We start with a 70-residue helical minibinder lying against its target, a four helix bundle protein from the Parcubacteria group. All structures and binding outcomes here are computed, and none is measured.

Target: MDAQKTANSEKYHERLHRVMDEYVHLVYDVSRSFPKEEQYGATSQLRRASLSIILNYVEGYARQRTAVHKNFLEISYGSLKESSYLTTFACSEKWLLKNDLAHLQVLEGEIGAMLWGILRNM

Starting design: MERRKSVEEIILERLKRFLRFLADSGIDLEDIAEYYQEGSFTPSSEFLRLVRLAYDIVEEERREERREEQ

Co-folded model of the target and the binder:
Amino acid sequence: MDAQKTANSEKYHERLHRVMDEYVHLVYDVSRSFPKEEQYGATSQLRRASLSIILNYVEGYARQRTAVHKNFLEISYGSLKESSYLTTFACSEKWLLKNDLAHLQVLEGEIGAMLWGILRNM
Amino acid sequence: MERRKSVEEIILERLKRFLRFLADSGIDLEDIAEYYQEGSFTPSSEFLRLVRLAYDIVEEERREERREEQ
């Protein structure tokens, strides 16, 4: 408990922010090649979900009240789940190669593990 | 002379470094293993196998480090 409060106040959050940013950029990169028909469908939905991860994280981090902070983190966590389904779906439709999915899943797992670590102690 | 690492090797090394970072941050890695099974994303079975492998390697390294510190 004490190590989490001191050890991860800045380094932990800095890493989490970087991984979320890396993830969003990778989502935009891989979704650029999705079918044109999906421009306002799955492509739009995936990009919105992935942005929502980092945007809600940043909003919560700026909040002073723990309950408000936790709520934004929970929204970020839910957005990650939505984004993860969509990347897996894109791979099953063959819009996304297995190696690209593997890279995405590494980042999704890191984001999820770190968010979960924060949330379970709030 | 330079051998390119496979995608799986690159992923495994990243997973090991990440798990080490969490452990150094005071996170119980057994709790993280629980997350990967019941968490917020839909991992492939191949990815989960790599996570398990990384977990086993990092935990063994940590056990050896504790013995050397005593």

On the binder's first helix, R14 forms salt bridges with target E22 and E110, while F18 and F21 share target M114. On the second, D31 pairs with target R120, and Y35 lies against target Y77 and W116. A loop carrying F41 follows, and on the third helix F47 meets target Q105 and V106. This is our first baseline.

## Mutant 1

With R14Y, F21M, F41L and F47L, the complex is likely far looser than the baseline. Y14 hydrogen-bonds to target E110, but a neutral ring cannot keep the salt bridges. M21 lets go of target Y12, and L47 finds no steady partner. These losses probably add up.

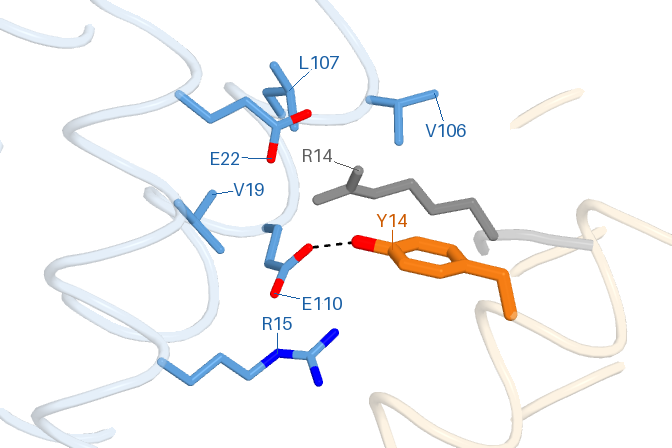
R14Y near target R15, E22 and E110, with the old side chain gray, the new one orange and target residues blue. Each close-up shows one of several predicted models, with close polar atoms joined by dashes; the text goes by what most predictions agree on, which may be fewer bonds.

## Mutant 2

For the F18R, F21W, Y36S and F47E variant, predicted binding shrinks sharply. The binder cannot be placed reliably, so we have no new contacts to read. Putting charges where F18 and F47 cover target M114 and V106 is a plausible cause.

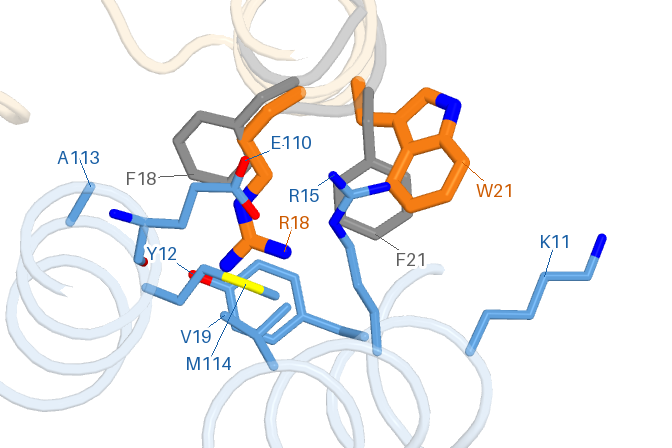
F18R and F21W, laid onto the earlier pose, near target Y12, R15 and M114.

## Mutant 3

Given F18L, F21R, L22T and F41L, predicted binding drops steeply. The binder sits differently, with R21 reaching target E22 and E110 but also approaching the like-charged R15. Neither L18 nor R21 covers target M114, suggesting that new salt bridges are poor payment for lost aromatic packing.

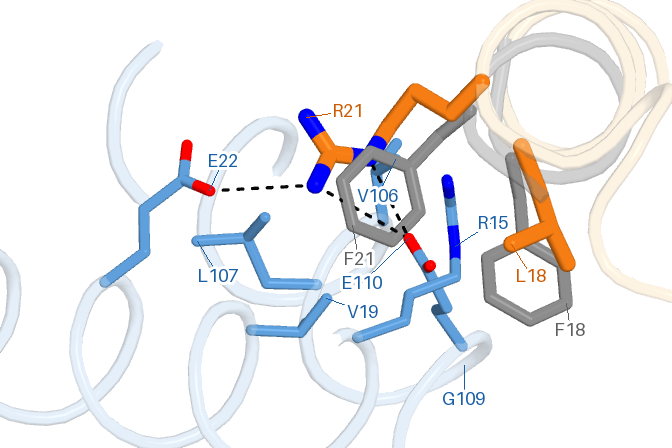
F21R and F18L near target R15, E22 and E110, with the old binder laid onto the new pose.

## Mutant 4

Next come S25G and I27F, and the verdict is a binder likely tighter than the baseline. Where I27 touches only target Y12, the broader F27 also reaches A3, T6 and G117. The binder's G25 gains a backbone hydrogen bond to target T6, perhaps because glycine allows a closer approach. The two share the credit, and this becomes our baseline.

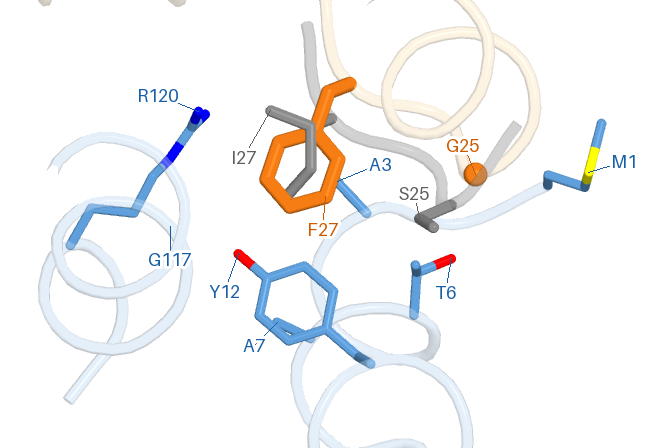
I27F and S25G near target A3, T6, Y12 and G117.

## Mutant 5

Should L22P and Y36R be adopted, we expect the target to be held far more weakly. No dependable pose emerges. L22 only grazes target Y12, but proline lacks the backbone hydrogen a helix needs and may distort the first helix.

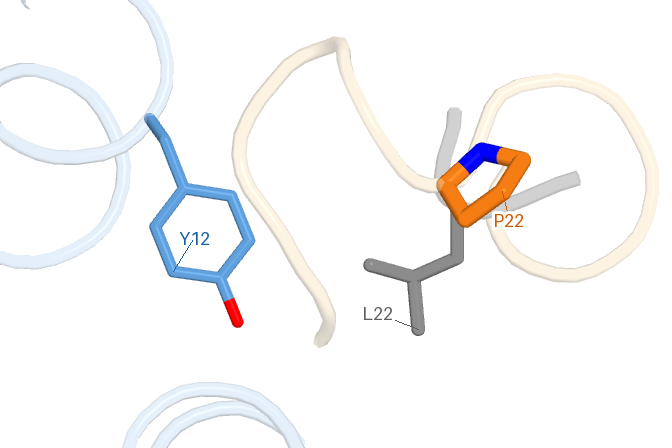
L22P, laid onto the earlier pose, near target Y12.

## Mutant 6

The complex bearing D31F and Y35Q is likely looser than the baseline. F31 rests against target W116 and R120 but gives up the salt bridge. Q35 keeps target W116 while losing Y77, G112 and A113, a surface that probably suits a broad ring better.

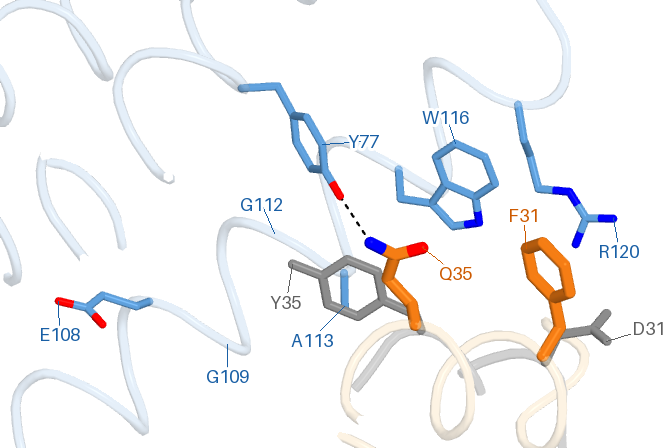
Y35Q and D31F near target Y77, W116 and R120.

## Mutant 7

For I10S, D24L, F27H and F41R, computed binding strength falls a long way. The smaller, more polar H27 retains only target Y12, and R41 brings positive charge close to target K81. Binder positions 10 and 24 hardly engage either way, so the other two are likelier causes.

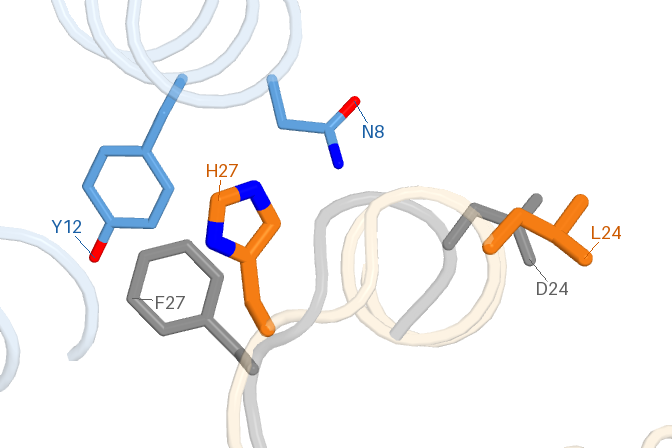
F27H and D24L near target N8 and Y12, with the old binder laid onto the new pose.

## Mutant 8

Given S40G and P43S, predicted binding stays about level. G40 trades packing against target Y77 and K81 for a backbone hydrogen bond to K81, while S43, like the proline, just brushes target Q105. These side chains seem dispensable, but we keep the baseline.

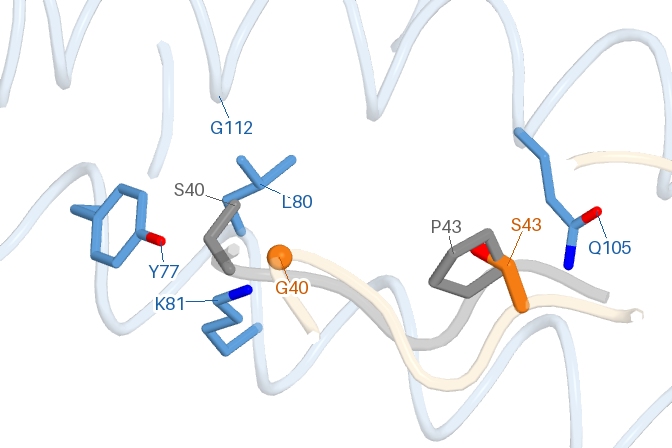
S40G and P43S near target Y77, K81 and Q105.

## Mutant 9

With R14K, F18H, F27E and F47Y, we get a binder likely much looser than the baseline. The pose shifts. K14 pairs with target E22 but not E110, perhaps lacking arginine's wide charged tip. H18 loses target A113, and E27 has no lasting contact, while Y47 keeps the old partners.

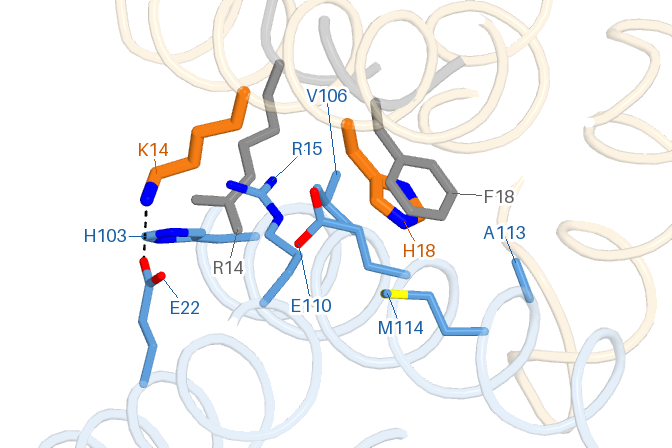
R14K and F18H near target E22, E110 and M114.

## Mutant 10

Should we adopt F18L, F27Y, Y35N and Y36E, the modelled hold on the target weakens greatly. Y27 loses target A3 and T6, and N35 leaves target G112 and A113. N35 and E36 both make hydrogen bonds, but these apparently cannot replace the lost packing.

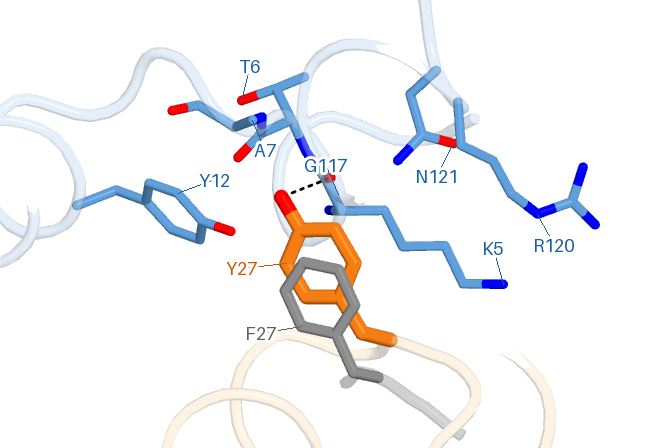
F27Y near target T6, Y12 and G117.

## Mutant 11

The complex bearing I11Y, Y36F, P43W and S44F is likely looser than the baseline. Yet Y11 adds a hydrogen bond to target H103, W43 spreads onto target E108 and G109, and F44 reaches target K98 and L101. The contacts do not explain this result.

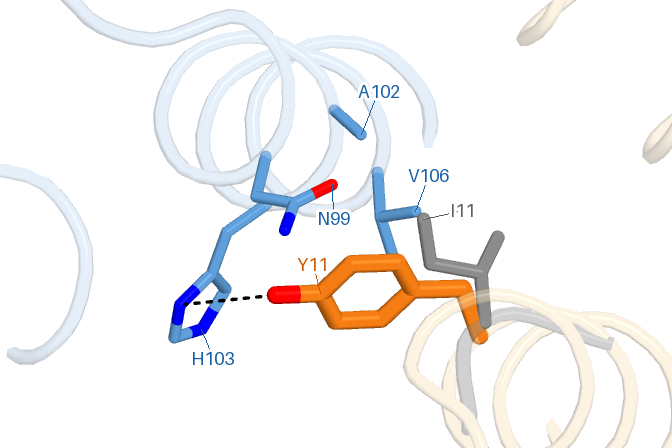
I11Y near target A102, H103 and V106.

## Mutant 12

For the F18V and F41D variant, predicted binding shrinks severely. The short V18 keeps target E110 but no longer reaches A113 or M114. D41 leaves target E108 and G109 and only skims K81, S84 and Y85. Both positions probably need more nonpolar surface.

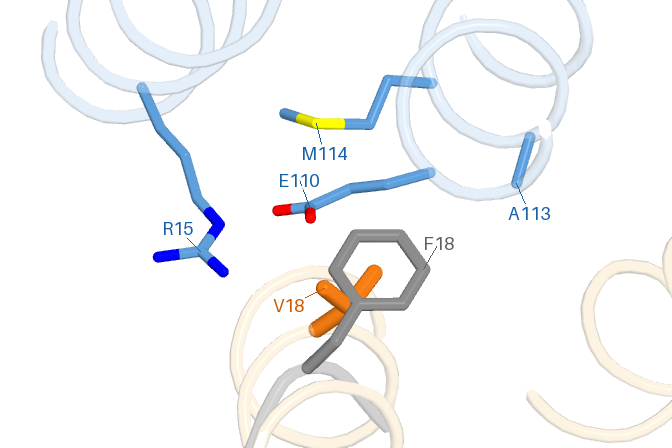
F18V near target E110, A113 and M114.

## Mutant 13

Given L22Q, G25V, G26V and F41L, computed binding drops heavily. V25 bonds to target N8 instead of T6, and the binder's F27 loses target A3 and T6. Branched valines may disturb the turn that positions this ring. L41, meanwhile, moves onto target L80, K81 and S84.

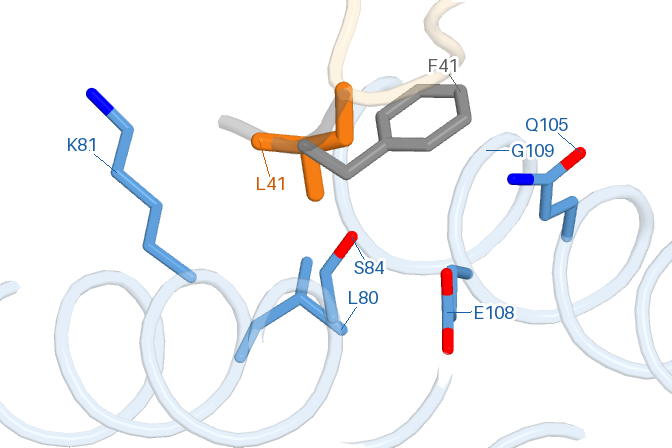
F41L near target L80, K81 and S84.

## Mutant 14

I11T, F18Q, F21Q and P43L give a binder likely looser than the baseline. The glutamines hydrogen-bond to target V106, E110 and R15, but both abandon M114. The pose shifts and the binder's R14 loses its salt bridges. Again, polar contacts seem a poor substitute for rings.

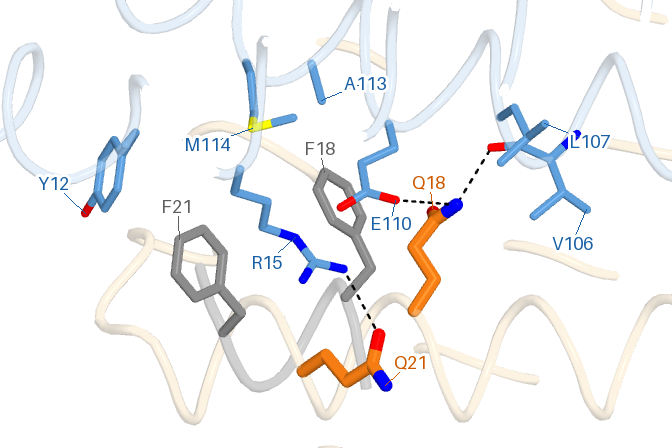
F18Q and F21Q near target R15, E110 and M114.

## Mutant 15

Should V7K and F41I be adopted, the target is expected to be held about equally tightly. K7 rests on target N99 as valine does. I41 keeps target E108 and swaps G109 for L80 and S84, so this position appears not to need a ring. The baseline stays.

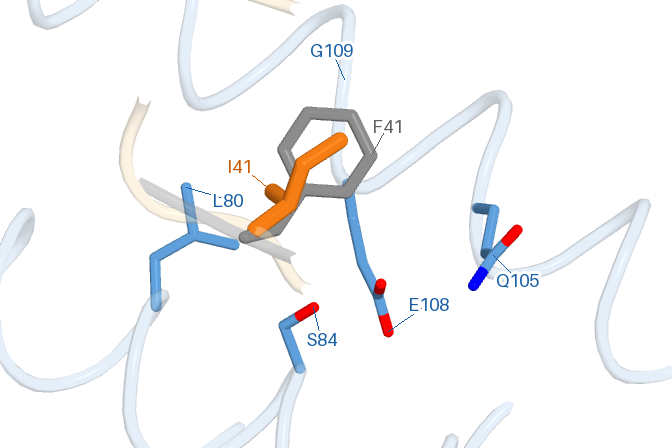
F41I near target L80, S84 and E108.

## Mutant 16

The complex bearing D31R and F41Y is likely far looser than the baseline. R31 turns attraction to target R120 into probable repulsion. Y41 also moves from target E108 and G109 to S84 and Y85, so we cannot blame charge alone.

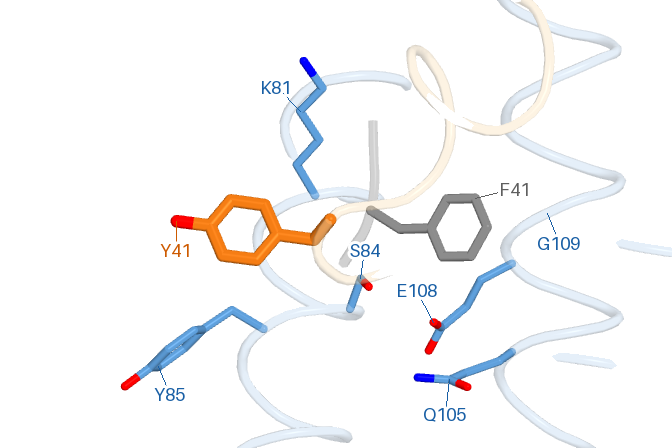
F41Y near target S84, Y85 and E108.

## Mutant 17

For R14E and F18V, predicted binding strength falls sharply. No trustworthy pose is found. In the old position, E14 would face the acidic target E22 and E110, with less packing next door from V18, which may explain the loss.

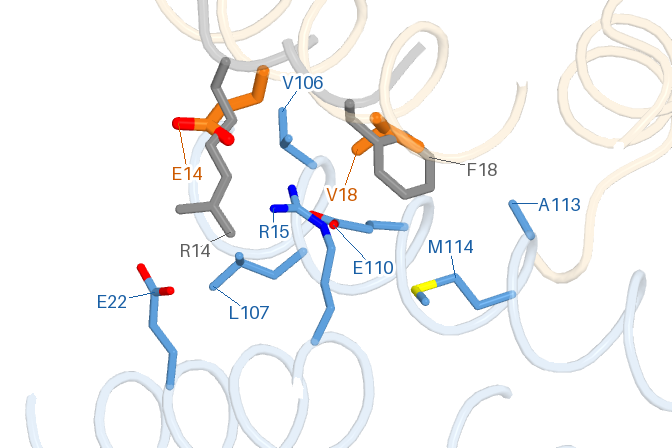
R14E and F18V near target E22, E110 and M114.

## Mutant 18

Given I11V, F41P, T42V and S44D, predicted binding rises. V11 keeps target A102 and V106. P41 settles against target L80, K81 and S84, with a backbone hydrogen bond to S84. V42 and D44 exchange backbone hydrogen bonds for packing on target Q105, with V42 also touching E108. Proline may stiffen the loop in a useful shape, though no mutant isolates it. All four are carried forward.

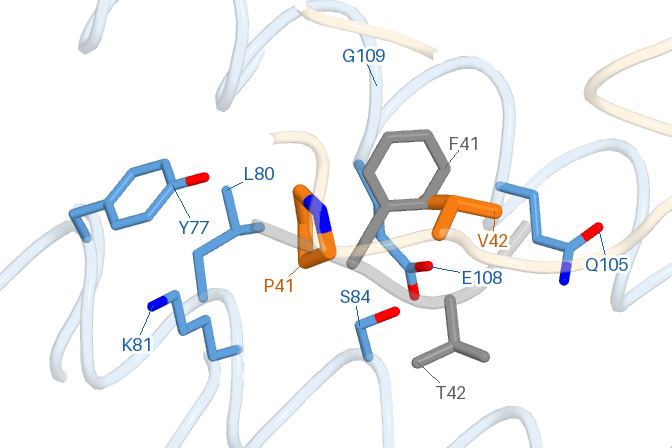
F41P and T42V near target L80, S84, Q105 and E108.

## What the target favors

Mutant 18 is the best design overall, predicted to bind far better than the start. It combines S25G and I27F with I11V, F41P, T42V and S44D.

Final design: MERRKSVEEIVLERLKRFLRFLADGGFDLEDIAEYYQEGSPVPDSEFLRLVRLAYDIVEEERREERREEQ

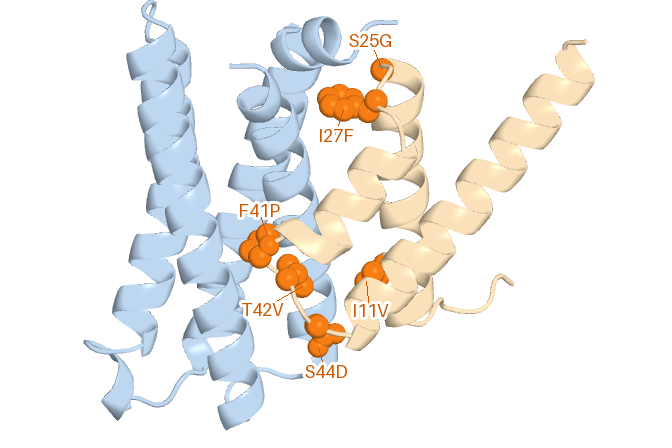
The whole final complex, target pale blue and binder pale orange, with side chains that differ from the start as orange spheres.

Since mutations always come in groups, single-position lessons are inferences. The predictions favor arginine at binder position 14, between target E22 and E110, and phenylalanines at 18 and 21, over target M114. They favor G25 with F27 against target T6 and Y12, an acid at 31 facing target R120, and tyrosine at 35 along target W116.

Further along, they favor a compact nonpolar residue at binder position 41 near target L80 and S84, with proline in the best design and isoleucine tolerated. Valines at 11 and 42 and a ring at 47 cover the area around target Q105 and V106.

The predictions argue against putting like charges opposite target E22, E110, K81 or R120, placing proline within the first helix, crowding the glycine turn, and trading the central rings for small or polar side chains. Extra bulk and extra hydrogen bonds do not, by themselves, promise tighter predicted binding.